Tuning a nanobody against ribosome-binding factor A

A phenylalanine on a surface loop is the landmark of this site on ribosome-binding factor A from Erysipelotrichales, where it lies near a strand and the face of a helix. The binder is a nanobody, whose binding loops are called CDR1, CDR2 and CDR3. Every structure and binding outcome here comes from a prediction model, and none is measured.

Target: MVLKKEKMNNIIQRELSTILQTEVKDPSIGFCTITGVDTTADLSISKIYVSFLNKNTKKSMEALERSKGFIRSLLAKRLTIRKCPELHFVLDTSLEYGNKIDNIIEELNEKGES

Starting binder: QVQLQESGGGVVGPGGSLRLACAFSGRTSDIILTAWFRQTPGEERDFVAAIWALSDRTSYGDFVEGRFTITRDNAKNTVNLQMNFLKPEDTADYYCAALVFEGSGRSKLYWGQGTQVTVSS

Predicted structure:
């Protein structure tokens, strides 16, 4: 049986990914991907883990934050629910480093293999 | 799951061109984006190029400087990297990657085996 929040996480990830691919045109955001979604049990807040392929992630993250209201309004239309969760973007650096030093540190701390 | 196979690597002189291909199989409808990375021995992988699955938007690493072009062929389940005006510093193993939906709000990055590009005078 799939938990209600797990279904919501999947829906939010897929819809946000489509929005980022097709609706968001700001070049300052760069190539933003969603690597994970964690939504609270009451469905009020969604933590959206994002990664950028470019090396300057601070600029891209700031641009993403400026577009949050627009992105949330598009998501709300797609979800067809009475209340869309608040979006909380969190940087996930694993993709942006492409096996840099941070990946080596992660292997030492969490995984011995990949 | 998604499987990736690169091809098209080889040896070329400075200023030459190569066309890399990445063929996908498996659950290709769940692909979010595809990308190329490169790596020289003893160094980290560098981002080369990426393209979205649902749009034609692309991104390139700064060192590409307009010399490479990534394209997608949905009918063939392939992504290609056209590499022009190659320099000795482009010598590397080139890897294809795909970011794929895994369910429950998660995604995973899959890698190919790599194809060697050598640019020598």
């Amino acid at each position: 049986m799939v938990l209600k929040k797990e279904k919501m996480n999947n829906i939010i990830q897929r819809e946000l990914s489509t929005i980022l691919q097709t609706e968001v045109k700001d070049p300052s955001i760069g190539f933003c991907t969603i690597t994970g979604v964690d939504t609270t049990a009451d469905l009020s807040i969604s933590k959206i883990y994002v990664s950028f392929l470019n090396k300057n992630t601070k600029k891209s993250m700031e641009a993403l934050e400026r577009s949050k209201g627009f992105i949330r309004s598009l998501l709300a239309k797609r979800l067809t629910i009475r209340k869309c969760p608040e979006l909380h973007f969190v940087l996930d650096t694993s993709l942006e480093y492409g096996n840099k030093i941070d990946n080596i540190i992660e292997e030492l701390n969490e995984k011995g293999e990949s | 799951q998604v499987q990736l196979q690169e091809s098209g690597g080889g040896v070329v002189g400075p200023g030459g061109s190569l066309r890399l291909a990445c063929a996908f199989s498996g659950r290709t409808s769940d692909i979010i984006l595809t990308a190329w990375f490169r790596q020289t021995p003893g160094e980290e992988r560098d981002f080369v190029a990426a393209i979205w699955a649902l749009s034609d938007r692309t991104s390139y690493g700064d060192f590409v400087e307009g010399r490479f072009t990534i394209t997608r062929d949905n009918a063939k389940n392939t992504v290609n990297l056209q590499m022009n005006f190659l320099k000795p510093e482009d010598t590397a193993d080139y890897y294809c990657a795909a970011l794929v939906f895994e369910g429950s709000g998660r995604s995973k990055l899959y890698w190919g085996q790599g194809t060697q590009v050598t640019v020598s005078s």

Numbering runs sequentially along each chain and follows no antibody scheme. Each mutant carries one or more swaps in the binder and is compared with the incumbent, the best design so far.

Problem: How is predicted binding affected by Leu33→Phe in CDR1?

Solution: Positively, and the mutant becomes the incumbent. Leucine rests against the target's Phe31 and Thr33. Phenylalanine keeps both and also reaches the target's Leu53, so the larger ring probably covers this mostly nonpolar patch more fully.

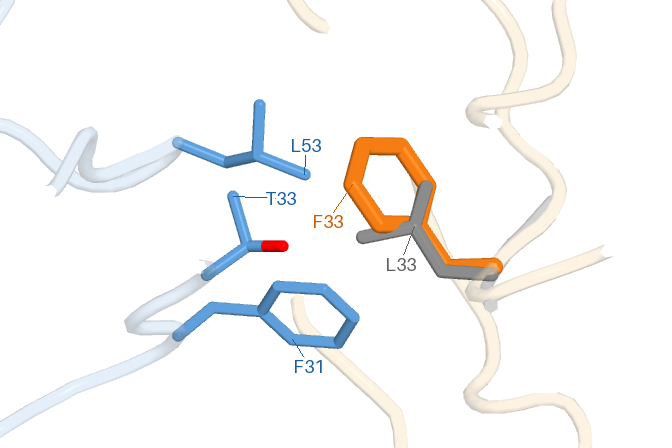
Leu33→Phe by the target's Phe31, Thr33 and Leu53, with the old side chain gray, the new one orange and target residues blue. Dashes in these pictures mark polar contacts in a single prediction; the description keeps to bonds found in a majority of the models.

Problem: Is it correct to say that Arg57→Lys in CDR2 outperforms the incumbent?

Solution: No; predicted performance is on par, and arginine stays. Its hydrogen bond to the backbone of the target's Leu20 gives way to one from lysine to the target's Val24 backbone. One long, positive donor seems able to stand in for another.

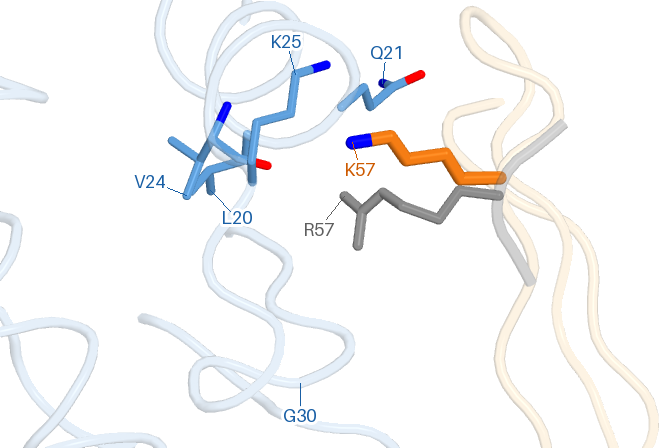
Arg57→Lys near the target's Leu20, Gln21 and Val24.

Problem: What would you expect from Ser107→Tyr in CDR3?

Solution: Expect much weaker binding, and the swap is dropped. Serine hydrogen-bonds to the backbone of the target's Thr35 through both its side chain and its own backbone. With tyrosine, the model cannot place the binder reliably. A large ring may not fit so close to the strand.

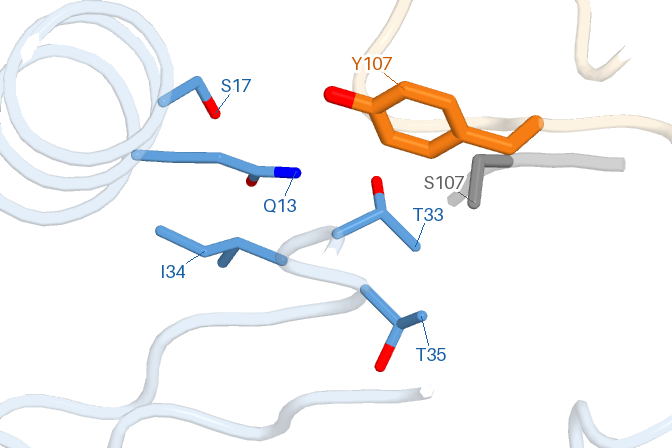
Ser107→Tyr near the target's Gln13, Ile34 and Thr35.

Problem: Briefly, what does Leu54→Phe in CDR2 do to predicted binding?

Solution: It impairs it, so leucine stays. Both residues lie against the target's Gln21 and hydrogen-bond to it through their backbone, but phenylalanine loses the target's Thr18. A branched side chain may follow this helix surface better than a flat ring.

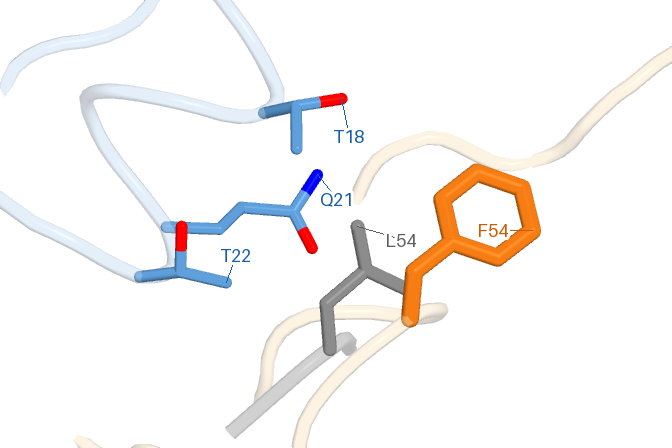
Leu54→Phe beside the target's Thr18, Gln21 and Thr22.

Problem: How should Ser107→His rank against the incumbent in predicted binding?

Solution: Far below it, and serine remains. No trustworthy arrangement of the complex emerges. Histidine can form hydrogen bonds, so polarity alone appears insufficient to replace serine beside the target's Thr35.

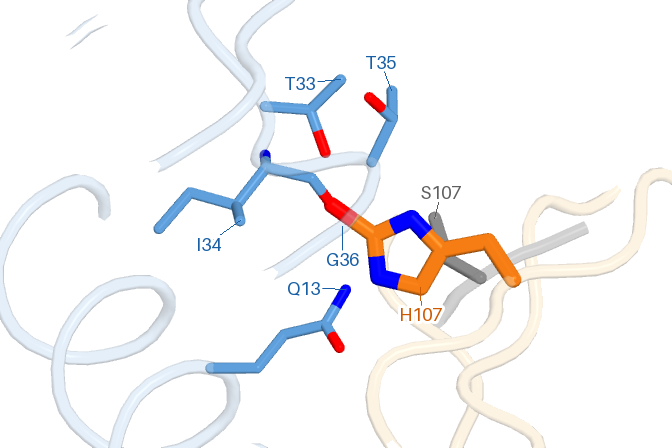
Ser107→His near the target's Ile34, Thr35 and Gly36.

Problem: What is the expected binding outcome of Ser107→Met?

Solution: Probably greatly diminished binding, so this swap is also set aside. Again the binder's placement is uncertain. Methionine is flexible, but it is longer than serine and has no hydroxyl, which suggests that the strand needs a compact hydrogen-bonding neighbour.

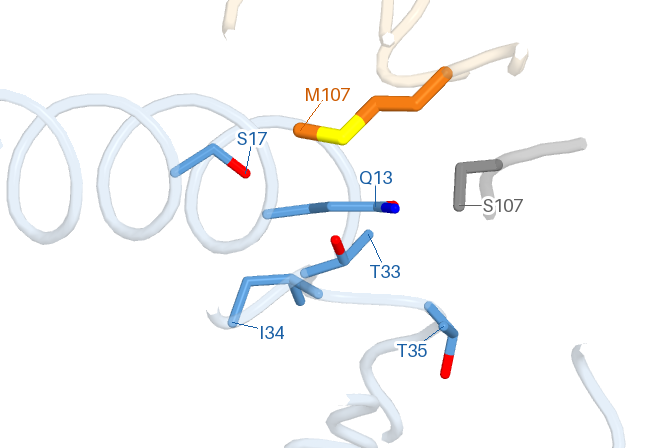
Ser107→Met near the target's Gln13, Ser17 and Thr35.

Problem: How is predicted binding affected by Ser104→Pro in CDR3?

Solution: Very negatively, and the incumbent stands. Serine only grazes the target's Glu6, Asn9, Asn10 and Val37, whereas proline settles against Glu6. The binder's Gly105 and Ser107 gain hydrogen bonds to the target's Gln13, but its Arg106 loses one to the target's Val37 backbone. Proline restricts backbone angles and may bend the loop unfavorably despite the new contacts.

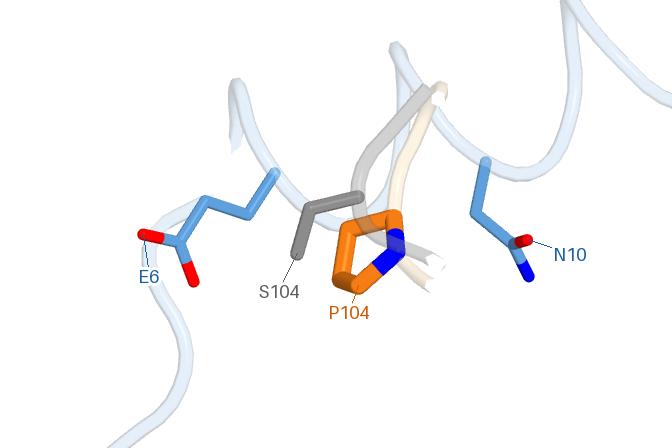
Ser104→Pro beside the target's Glu6 and Asn10.

Problem: Is it correct to say that Arg57→Gln beats the incumbent?

Solution: No; the two are predicted to be level, and arginine is kept. Glutamine gives up the hydrogen bond to the target's Leu20 and merely brushes its Gln21 and Lys25. Neither that bond nor the positive charge seems to matter much in this design.

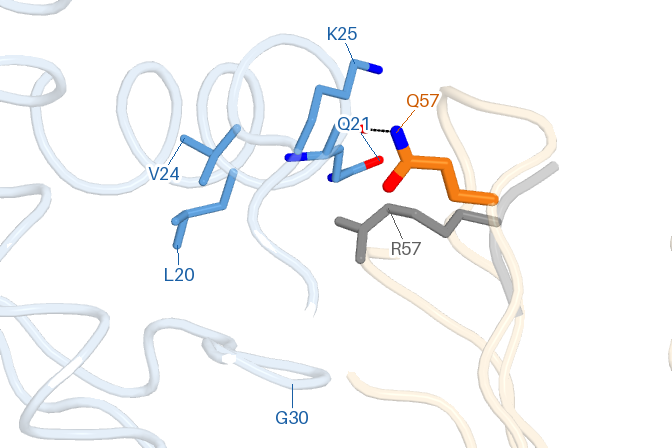
Arg57→Gln near the target's Leu20, Gln21 and Lys25.

Problem: What would you expect from Phe33→Gly/Arg57→Ser/Gly105→Leu, which alters all three CDRs?

Solution: Expect far weaker binding, and none of the swaps is kept. Gly33 leaves the target's Phe31, Thr33 and Leu53 patch almost bare, and Ser57 lacks the bond to the target's Leu20. Leu105 meets the target's Asn10 and Gln13 but loses glycine's backbone pairing with Val37. The binder moves, and its Asp30 loses a salt bridge to the target's Arg14. Lost packing and a crowded CDR3 are both plausible causes, and they cannot be separated here.

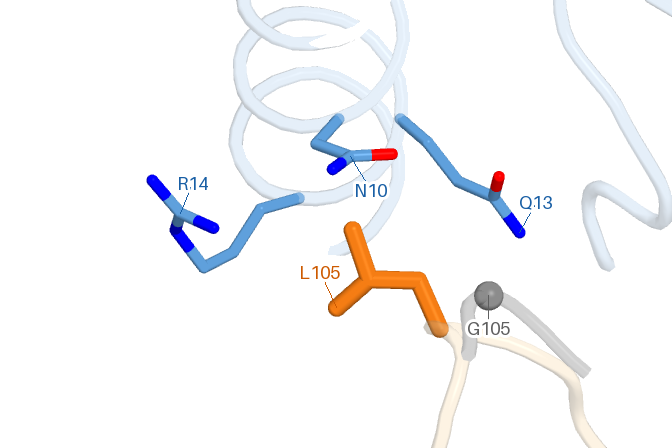
Gly105→Leu near the target's Asn10, Gln13 and Arg14, with the old binder laid onto the new pose.

Problem: Briefly, what does Phe33→Gly/Gly105→Leu/Leu109→Thr do to predicted binding?

Solution: It impairs it severely, and the mutant is discarded. The model finds no dependable way to dock it. In the incumbent, Leu109 of CDR3 leans on the target's Leu95, and threonine offers less nonpolar surface. The other two swaps are shared with the previous mutant, which makes them suspects without convicting either.

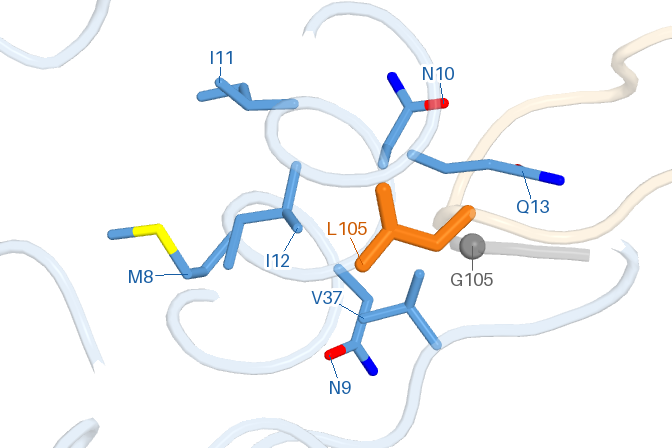
Gly105→Leu near the target's Asn10, Gln13 and Val37, with the mutant laid onto the earlier design's pose.

Problem: How should Phe101→Asn in CDR3 rank against the incumbent in predicted binding?

Solution: Far below it, so phenylalanine stays. The ring lies across the target's Gln13, Arg14 and Ser17, while asparagine only skims its Asn10 and Gln13. Polar residues such as glutamine and arginine have hydrocarbon stems, and a broad ring probably covers them as a small amide cannot.

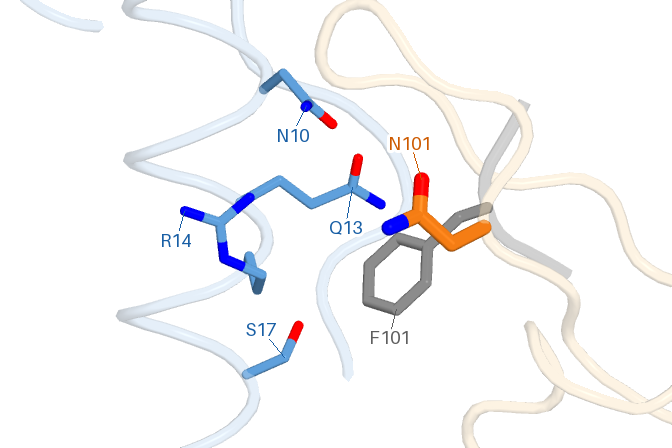
Phe101→Asn facing the target's Asn10, Gln13, Arg14 and Ser17.

Problem: What is the expected binding outcome of Ser59→Tyr in CDR2?

Solution: Probably improved binding, and this mutant, which also carries Phe33, takes over as incumbent. Tyrosine keeps serine's contact with the target's Phe31 and extends to its Asn54. The binder's Arg57 also gains a hydrogen bond to the target's Gln21 backbone. Wider coverage around the target's phenylalanine is a likely reason.

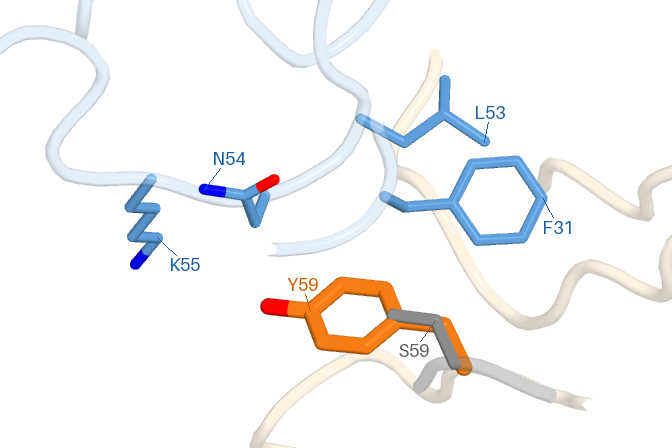
Ser59→Tyr beside the target's Phe31, Leu53 and Asn54.

Problem: How is predicted binding affected by Trp52→Gln in CDR2?

Solution: It isn't, really, and tryptophan stays. Glutamine holds on to the target's Gln21 and Phe31 but no longer reaches its Cys32 and Thr33. The binder's Ser55 and Arg57 each lose a hydrogen bond to the target's backbone as well. The contacts do not explain why these losses cost so little.

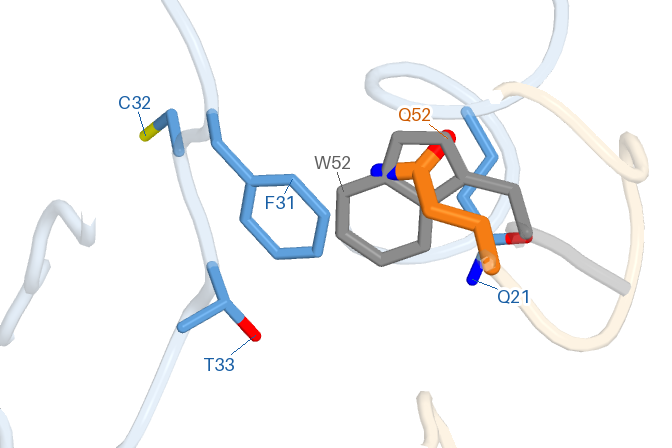
Trp52→Gln by the target's Gln21, Phe31, Cys32 and Thr33.

Problem: Is it correct to say that Trp52→Gln/Arg57→Lys/Tyr59→Ser outperforms the incumbent?

Solution: Yes; it is predicted to do better and becomes the incumbent. Gln52 again touches the target's Gln21 and Phe31. Lys57 leaves the target's Leu20 and Gln21 to lie against Phe31 and hydrogen-bond to the Gly30 backbone. The restored Ser59 gives up the target's Asn54, keeps Phe31 and bonds to the Leu53 backbone.

Some neighbouring contacts are lost, but the backbones of the binder's Ile32 and Ala53 now hydrogen-bond to the target's Gln21, and framework residue Asp62 meets the target's Lys55. Gln52 and Lys57 were each neutral alone in earlier designs, so the gain seems to belong to the combination, perhaps because smaller side chains let CDR2 settle differently.

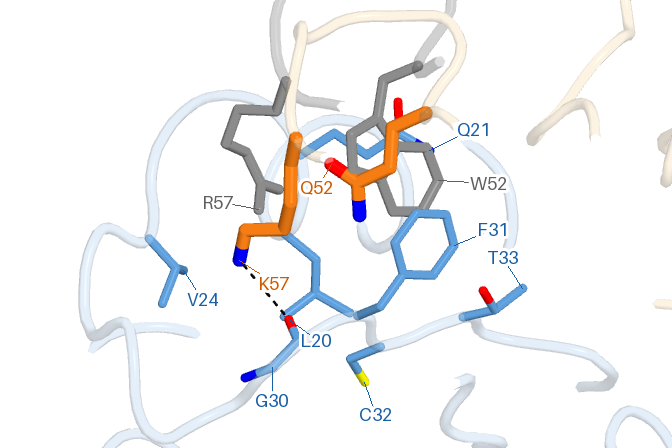
Trp52→Gln and Arg57→Lys around the target's Gln21, Gly30 and Phe31.

Problem: What would you expect from Ser55→Asp in CDR2?

Solution: Expect much weaker binding, and serine is retained. It makes only glancing contact with the target's Gln21, and aspartate makes no lasting contact at all. Yet the binder repositions, and its Ile32, Ala53 and Leu54 lose their backbone hydrogen bonds to Gln21. The new charge may disturb the loop that presents these bonds or its approach to the target.

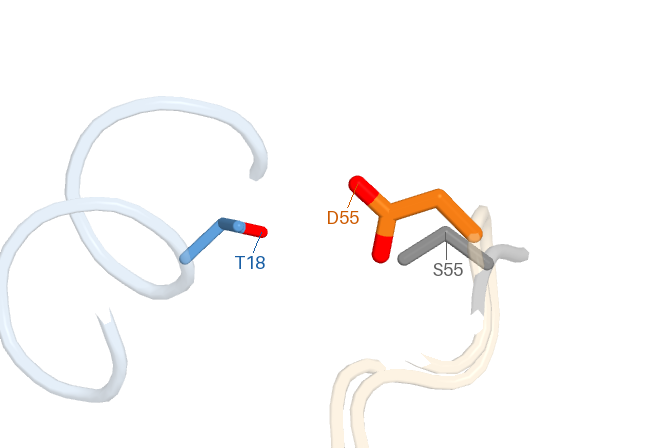
Ser55→Asp near the target's Thr18, with the old binder laid onto the new pose.

Problem: Briefly, what does Leu109→Pro in CDR3 do to predicted binding?

Solution: It has no clear effect, so leucine stays. In this incumbent it touches the target's Ile101, and proline touches the target's Ile104 instead. One nonpolar contact along the helix apparently serves about as well as another.

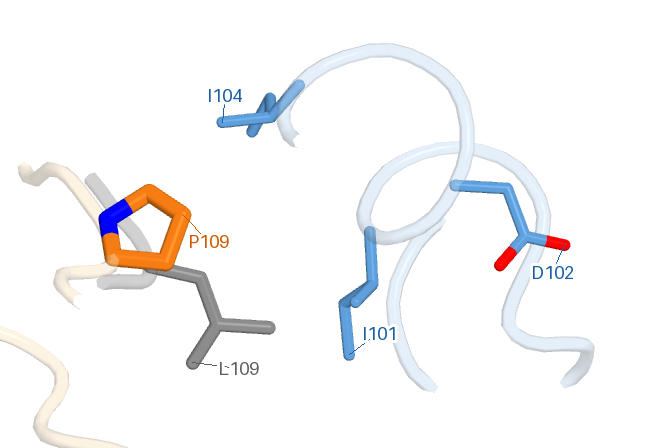
Leu109→Pro near the target's Ile101 and Ile104.

Problem: How should Ser107→Thr rank against the incumbent in predicted binding?

Solution: Level with it, and the incumbent stands. Threonine preserves the hydrogen bond to the target's Thr35 backbone and adds some packing against that residue. Unlike tyrosine, histidine and methionine, it keeps a hydroxyl close to its own backbone, which is probably why it is tolerated.

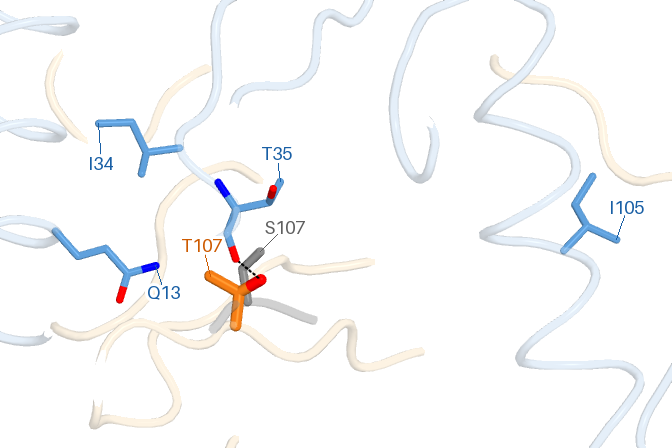
Ser107→Thr beside the target's Gln13, Ile34 and Thr35.

The best design overall carries Leu33→Phe/Trp52→Gln/Arg57→Lys, with position 59 back at its original serine. It is predicted to bind far better than the starting nanobody, and its interface is modelled with confidence.

Final binder: QVQLQESGGGVVGPGGSLRLACAFSGRTSDIIFTAWFRQTPGEERDFVAAIQALSDKTSYGDFVEGRFTITRDNAKNTVNLQMNFLKPEDTADYYCAALVFEGSGRSKLYWGQGTQVTVSS

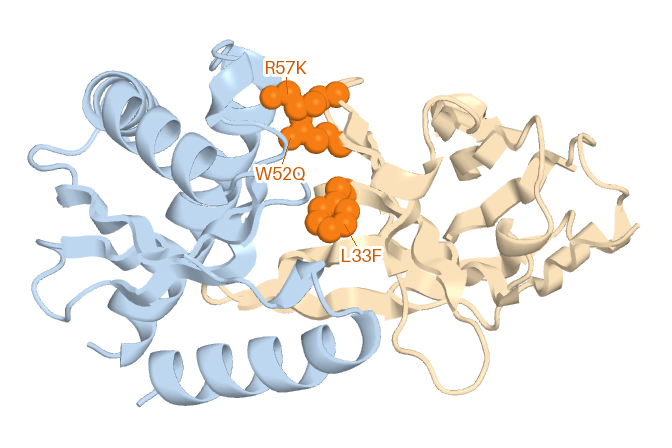
The whole final complex, with the target pale blue, the binder pale orange and the side chains that differ from the start as orange spheres.

The predictions favor a binder that surrounds the target's Phe31. An aromatic ring at binder position 33 covers it together with the target's Thr33 and Leu53, while Gln52, Lys57 and Ser59 work best as a set. Tyrosine at 59 helps when Trp52 and Arg57 are present.

Along the target's helix, the predictions favor a broad ring at binder position 101 over Gln13, Arg14 and Ser17, leucine at 54 against Thr18, and backbone hydrogen bonds to Gln21. Along its strand, they favor serine or threonine at binder position 107 beside Thr35 and, less certainly, glycine at 105 paired with Val37. Binder position 109 accepts either leucine or proline.

The binder swaps they disfavor are bulky side chains at 107, proline at 104, asparagine at 101, phenylalanine at 54, aspartate at 55, and glycine at 33 combined with leucine at 105.